User: The target is the transcriptional activator HlyU from Polymorphum gilvum, possibly just one domain of it.

Target sequence: MGKIFGSLFKGDTKGDREPETVEVEYNGYRIVAAPRQANGQWQVAGRIVLETEGTLRQHEFVRADHLSSREDAADFTVRKAKLMIDQQGERIFG

Starting nanobody, numbered sequentially along the chain: QVQLQESGGGLVQPGGSLRLSCAASGSIRFVLLEGWYRQTPGNQRELVATISFTGRITYADSLKGRFTISRENAENTVYLQMNSLKPEDTAIYYCKYYVLYRGGRTNEYWGQGTQVTVSS

Predicted starting complex, target first:
């Protein structure tokens, strides 16, 4: 109680404690792995970003896959994003 | 939260030069895109120049060769060197930062604008 209480008074908001993302550059794309916590597991989720002629294009994806650790879910997310890039390239963005 | 501060605008004669700067402060995890846009009254904001996270630079075709965008990564500052200025370059110049937040979200931030006036 006291430790949590003190933390709340020091910080601005709970949002400042959001988990860090895993970010990887791949073939000119930036992959952002941001797994989502659900019932003690971590759902595979991320974002793929590309710049073309001064315009940012972004694709957010969420998969059905859940893993027990955030690190494993992030690694899986990066792997799936690389496959999407390899298979679809810019067609990812529609 | 991110705050942008433009500076360097003002009044200049045709053929003159100005250097604009835009400093970003606040909680920035990663900059995806930095850029300059301009707007005249009654018109839409138009692209001037951008630098992406890969270092790729894009200029509006009509401004290529006269304007140069650059950045200082350690200070989150982007610059626009404007040479050979013409009366049609008169506009409010806005900087833009497109940033990555914690949690994997992105957001776009605009400066409040700096006036550039080129008059004979």
């Amino acid at each position: 109680m006291g430790k949590i209480f003190g933390s709340l008074f020091k910080g601005d908001t709970k949002g400042d404690r959001e988990p860090e993302t895993v970010e990887v550059e791949y073939n000119g794309y930036r992959i952002v792995a941001a797994p989502r916590q659900a019932n003690g597991q971590w759902q595979v989720a991320g974002r793929i970003v590309l710049e073309t002629e001064g315009t940012l294009r972004q694709h957010e994806f969420v998969r059905a896959d859940h893993l027990s650790s955030r690190e494993d879910a992030a690694d899986f997310t990066v792997r799936k994003a690389k496959l999407m890039i390899d298979q679809q390239g810019e067609r990812i963005f529609g | 939260q991110v705050q942008l501060q433009e500076s360097g605008g003002g009044l200049v004669q045709p053929g003159g030069s100005l250097r604009l700067s835009c400093a970003a402060s606040g909680s920035i995890r990663f900059v995806l895109l930095e850029g300059w846009y301009r707007q005249t009254p009654g018109n839409q904001r138009e692209l001037v120049a951008t630098i992406s996270f890969t270092g790729r630079i894009t200029y509006a075709d009509s401004l290529k060769g006269r304007f140069t965008i650059s950045r200082e990564n350690a200070e989150n500052t982007v610059y626009l060197q404007m040479n050979s200025l013409k009366p049609e370059d008169t506009a409010i110049y806005y900087c833009k930062y497109y940033v990555l937040y914690r949690g994997g979200r992105t957001n776009e931030y605009w400066g409040q604008g700096t006036q550039v006036t080129v008059s004979s």

All structures and binding outcomes here are computed predictions, not laboratory measurements.

What does G103N/G104P do in the binder's CDR3?

Expert: It is predicted to weaken binding greatly. Binder G103 lies lightly against the target's E18, P19, T21 and A34, and the G104 backbone hydrogen-bonds to target R47. The variant has no reliable bound pose. Replacing both flexible glycines may distort the loop, though neither mutation can be blamed individually.

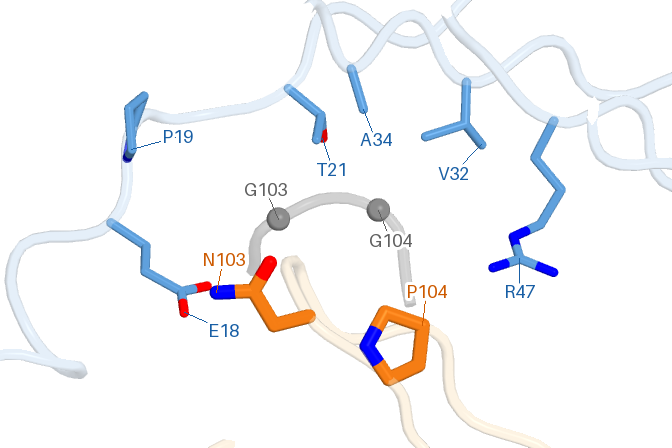
G103N/G104P laid onto the parent pose near target T21, A34 and R47, with old side chains gray, new ones orange and target residues blue. Throughout, dashed lines are the polar contacts of just the one model drawn; the discussion ignores those that don't recur across predictions.

User: What about Y98H, also in CDR3?

Expert: Predicted affinity increases, and the variant becomes the parent sequence. The tyrosine rests on target L56 and hydrogen-bonds to target Q58. The smaller histidine keeps the L56 contact without that bond in this model, while binder framework residue L47 meets target G54. A smaller ring may let the surfaces settle together better.

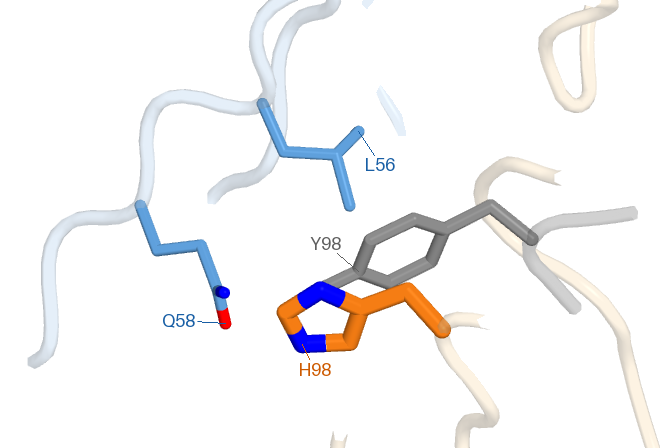
Y98H beside target L56 and Q58.

User: How does S52A/R102Y fare?

Expert: The modelled interaction gets stronger, so both mutations carry forward. In CDR2, alanine sits against target E51 just as serine does. In CDR3, arginine lies along target G15, E18 and E20, whereas tyrosine only brushes E18 and P19. Binder R29 also gains a hydrogen bond to the target's T21 backbone. That bond may help, but the credit cannot be divided between the mutations.

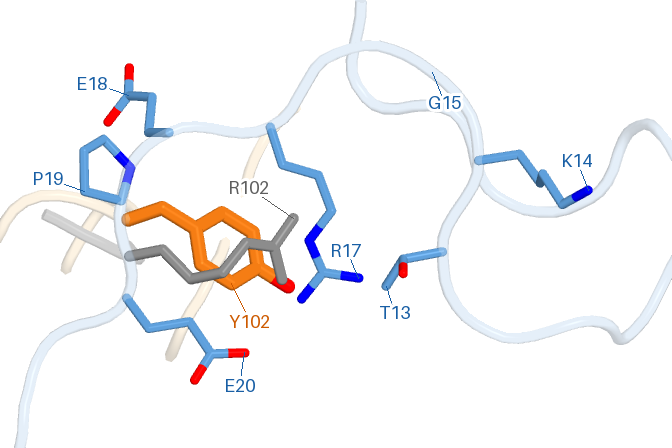
R102Y near target G15, E18, P19 and E20.

User: And I57K in CDR2?

Expert: Predicted affinity is essentially unchanged, and the parent sequence stays. Neither isoleucine nor lysine makes lasting contact with the target, which probably explains the tolerance. Elsewhere, binder T50 picks up target G54 while binder F53 loses target L56.

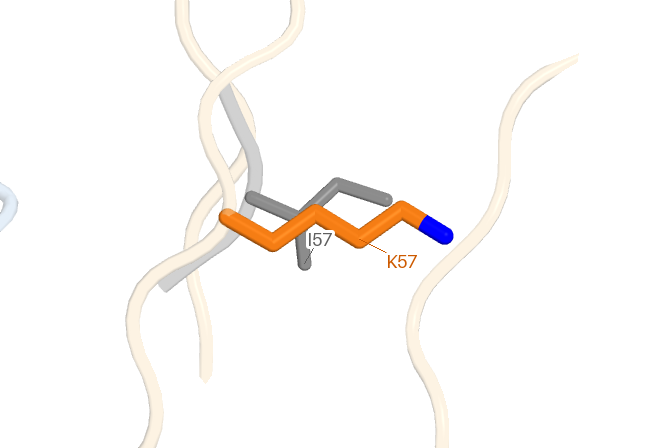
I57K, with no target residue close enough to draw.

User: What happens with Y102F in CDR3?

Expert: The predicted effect is neutral, so tyrosine is kept. Phenylalanine settles against target P19, where tyrosine only grazes E18 and P19. The hydroxyl seems dispensable, and the closer contact with proline brings no evident gain.

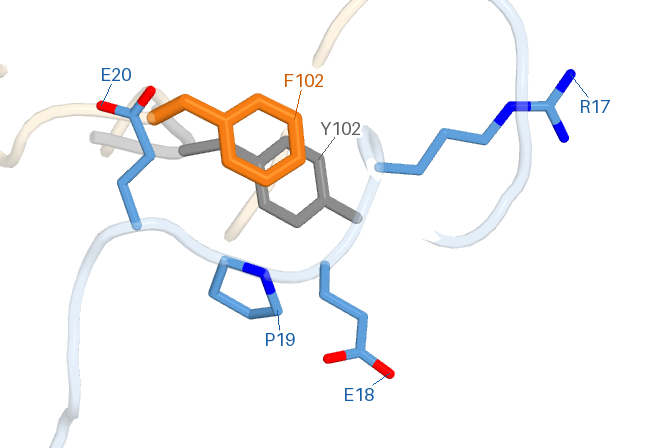
Y102F alongside target E18, P19 and E20.

User: What does Y101L do next door?

Expert: It is predicted to strengthen binding, and it joins the parent sequence. Neither residue touches the target consistently, so the contacts do not explain the gain. An indirect effect on the shape of CDR3 is possible.

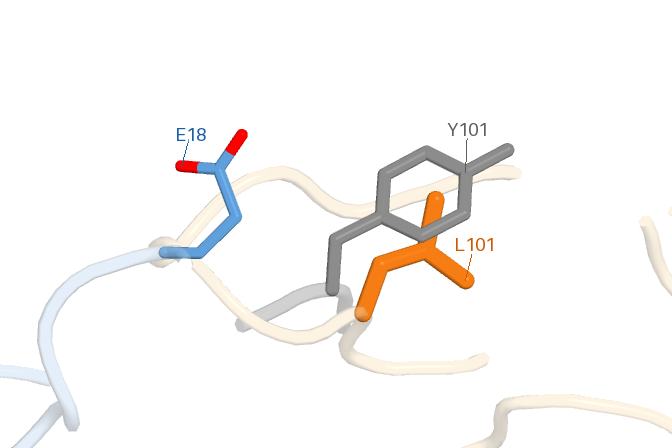
Y101L with target E18 nearby.

User: How about R56I/L100F, in CDR2 and CDR3?

Expert: Predicted affinity decreases sharply, and the pair is dropped. Binder position 56 skims target E51 with either side chain, but loses its positive charge. Binder L100 lies across the target's strand residues E23 and V32, while phenylalanine keeps only V32. Binder R29 also loses its bond to the target's T21 backbone. Either mutation could be responsible.

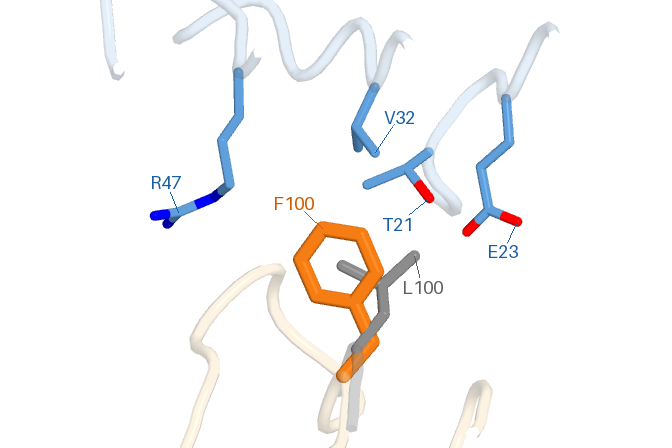
L100F near target E23, V32 and R47.

User: And R56Y on its own?

Expert: The modelled interaction gets much weaker, so arginine stays. Tyrosine presses against target E51 and E53, where arginine hardly reaches E51. However, binder F53 loses target V49, and binder T58 no longer nestles against target G54. The ring may displace CDR2, and a positive charge probably suits this acidic patch better.

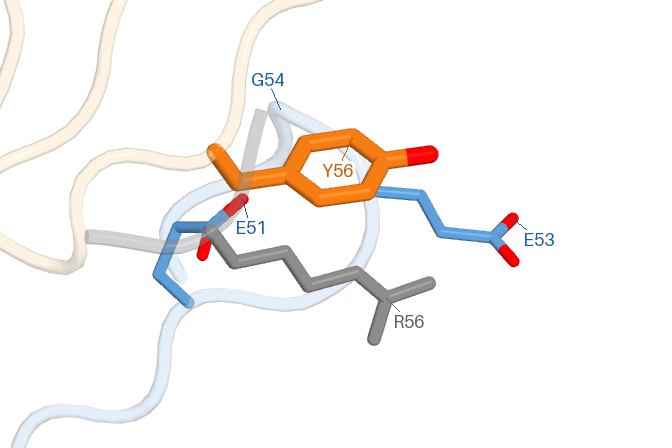
R56Y beside target E51, E53 and G54.

User: What does the next round, T58K/T106H, bring?

Expert: The predicted effect is strongly negative, and neither mutation is kept. In CDR2, T58 rests on the target's E53 and G54 loop and hydrogen-bonds to the G54 backbone. Lysine stays on that loop but trades the bond for a salt bridge with E53. In CDR3, histidine preserves T106's contacts with target R47 and Q58, including the Q58 hydrogen bond. The lost backbone bond may matter, but the added bulk at 106 could too.

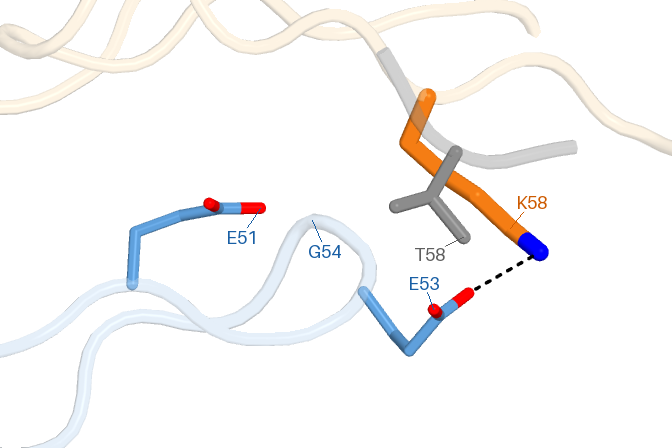
T58K next to target E51, E53 and G54.

User: What about R29Y in the binder's CDR1?

Expert: It is predicted to weaken binding substantially, so the parent sequence stands. The arginine forms salt bridges with target E20 and E23 and hydrogen-bonds to the T21 backbone. Tyrosine keeps that bond and touches E23, but cannot pair charges. Binder L100 also loses target E23. New backbone bonds from binder G103 and G104 to target T21 evidently do not compensate, suggesting that the positive charge matters.

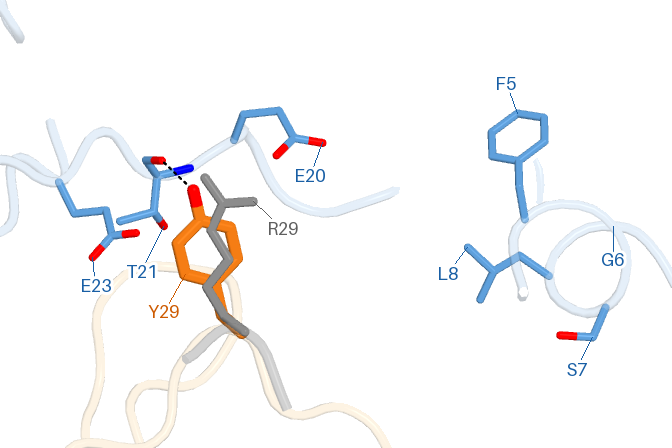
R29Y near target E20, T21 and E23.

User: How does G104R in CDR3 turn out?

Expert: Predicted affinity decreases steeply, and glycine is retained. The backbone hydrogen bond to target R47 survives, and the new side chain reaches target A34, but it also comes close to the positively charged target R70. Binder L100 loses target E23 as well. Charge repulsion may contribute, and the loop may have little room for any side chain here.

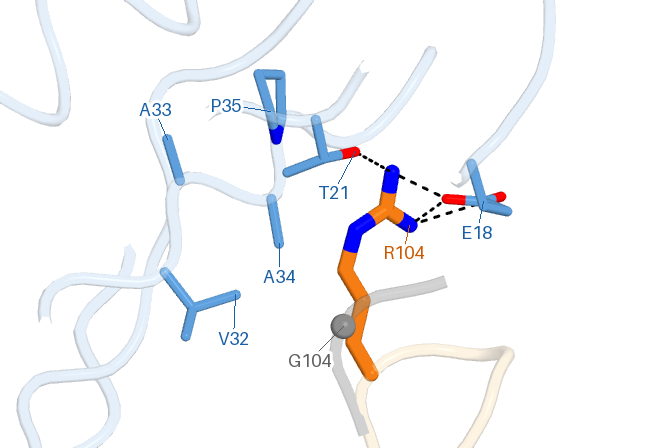
G104R near target T21, V32 and A34.

User: And G103D?

Expert: The modelled interaction gets weaker, so this is set aside. Glycine lightly touches target E18, P19, T21 and A34, while aspartate holds no lasting contact. A negative charge near target E18 and E20 is probably unwelcome, and losing glycine's flexibility may also cost something.

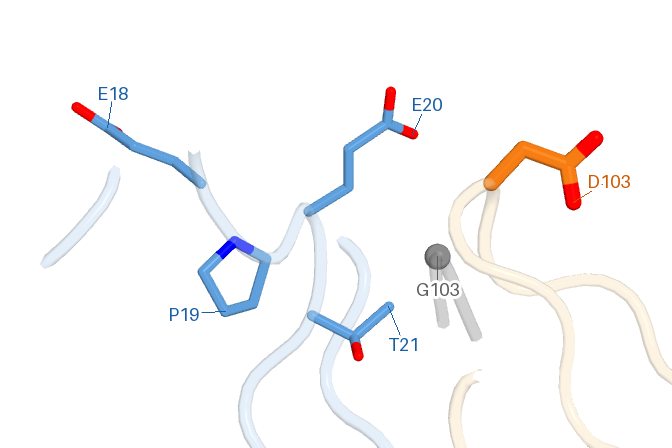
G103D near target E18, P19, E20 and T21.

User: What does F53I do in CDR2?

Expert: The predicted effect is negative and large, leaving the parent sequence in place. The binder's phenylalanine lies against Y29, R30, V49 and L56 on the target's strands. With isoleucine, no dependable pose emerges. Hydrophobicity alone seems insufficient, perhaps because a shorter, branched side chain cannot cover this patch as a flat ring does.

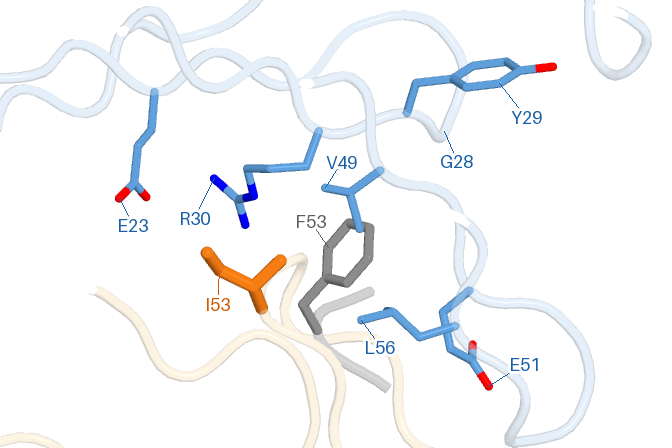
F53I with target Y29, R30, V49 and L56.

User: What about L100F/G103S, both in CDR3?

Expert: Together they are predicted to weaken binding markedly, and both are discarded. Phenylalanine contacts target V32 and R47 instead of leucine's E23 and V32. Serine loses glycine's light contacts with the target loops, while binder R29 gains a hydrogen bond to target T21. Both variants containing L100F lose its E23 contact, which hints at a poor fit, but each carries another mutation.

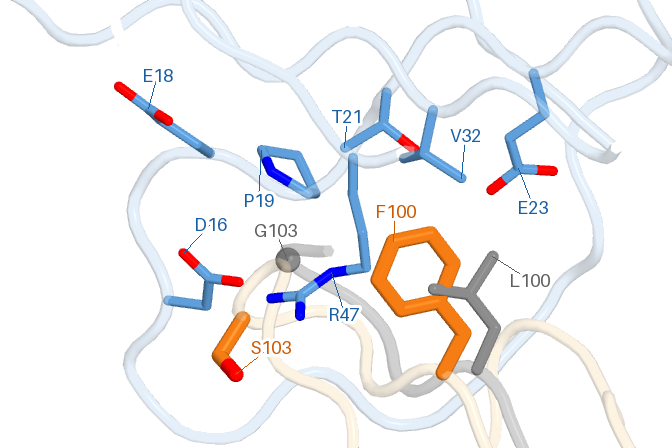
L100F/G103S near target P19, T21, E23, V32 and R47.

User: How does F53D/L100N fare?

Expert: Predicted affinity decreases drastically, so neither carries forward. The variant cannot be placed on the target with confidence. The mutations remove the binder's ring from target Y29, R30, V49 and L56, and its leucine from target E23 and V32. Small polar side chains probably suit these partly hydrophobic surfaces poorly, though their separate effects are unknown.

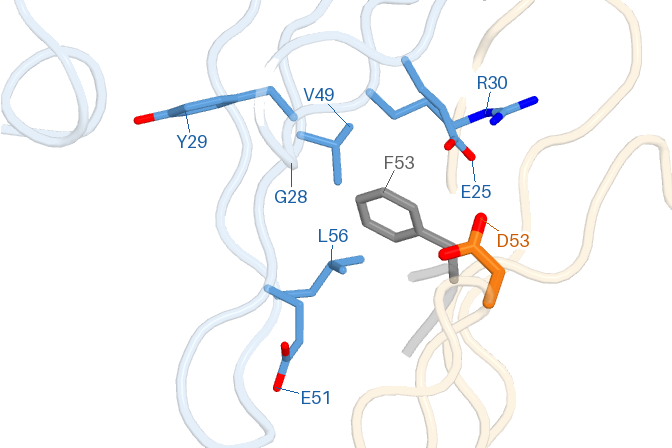
F53D laid onto the parent pose near target Y29, R30, V49 and L56.

User: And F53Y?

Expert: The modelled interaction stays about as strong, and phenylalanine remains. Tyrosine keeps contact with target R30 and L56, leans on E51 rather than Y29 and V49, and hydrogen-bonds to the backbone of G28, V49 and E51. Those bonds bring no net gain. Set beside the isoleucine and aspartate variants, this suggests that the aromatic ring is what counts.

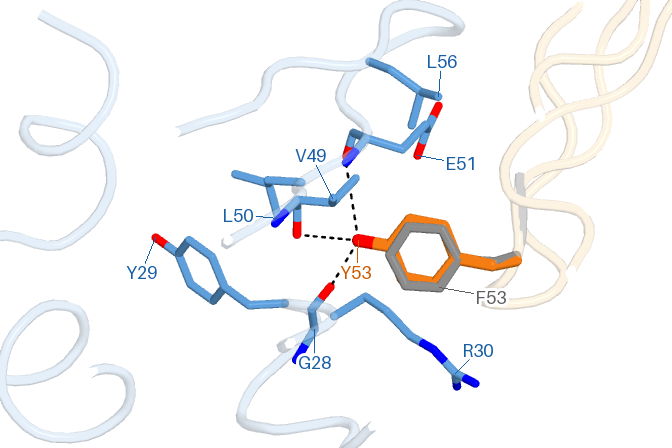
F53Y among target G28, R30, V49, E51 and L56.

User: What happens with L33P/G104T, in CDR1 and CDR3?

Expert: The predicted effect is severely negative, and the parent sequence is unchanged. Binder L33 normally touches target L56, and the G104 backbone bonds to target R47, but the variant yields no trustworthy pose. Proline could disturb the backbone at the end of CDR1, and threonine could crowd CDR3. Their contributions cannot be separated.

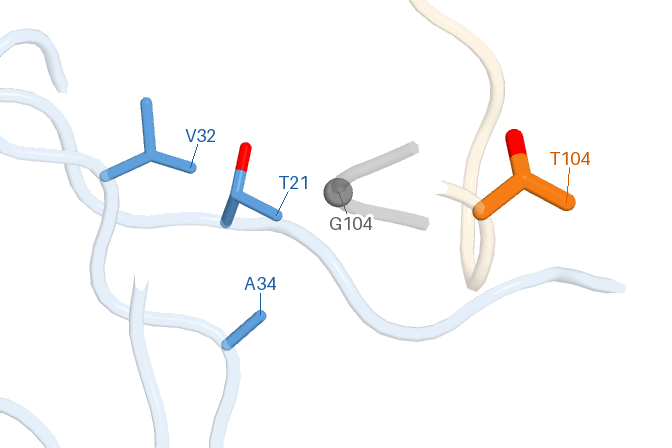
G104T laid onto the parent pose near target T21, V32 and A34.

User: Which design is best overall, and what does this target want from a binder?

Expert: The best carries S52A/Y98H/Y101L/R102Y. It is predicted to bind far more strongly than the starting nanobody, with a confidently modelled interface.

Final sequence: QVQLQESGGGLVQPGGSLRLSCAASGSIRFVLLEGWYRQTPGNQRELVATIAFTGRITYADSLKGRFTISRENAENTVYLQMNSLKPEDTAIYYCKYHVLLYGGRTNEYWGQGTQVTVSS

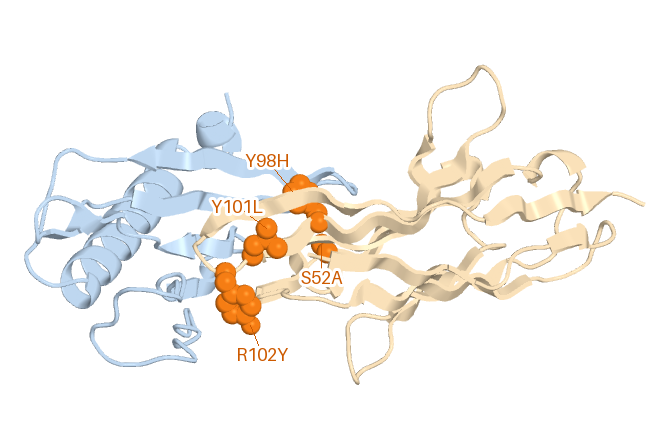
The final complex, with the target pale blue, the binder pale orange and side chains that differ from the start as orange spheres.

The predictions favor nonpolar contact across the target's strands. Binder position 53 needs an aromatic ring, phenylalanine or tyrosine, near target R30, V49 and L56. Binder L32, L33 and H98 also gather on target L56, and binder F30 rests on target R30. Leucine at binder position 100 spans target E23 and V32, although its replacements are only tested in pairs.

Around this core, the predictions favor arginine at binder position 29, facing target E20 and E23, and at 56, near target E51. Compact polar residues supply hydrogen bonds: binder T58 to the target's G54 backbone, and binder T106 and, in the final model, H98 to target Q58. Glycine is preferred at binder positions 103 and 104, with the latter's backbone bonding to target R47. Positions 57 and 102 tolerate the alternatives neutral in these rounds, lysine and phenylalanine respectively, and leucine is favored over tyrosine at 101.

The predictions argue against losing the ring at 53, swapping either arginine for tyrosine, or adding side chains to the glycine pair, including a negative one near target E18 and E20 or a positive one near target R70. New contacts offer little when they come at the expense of those already holding the interface together.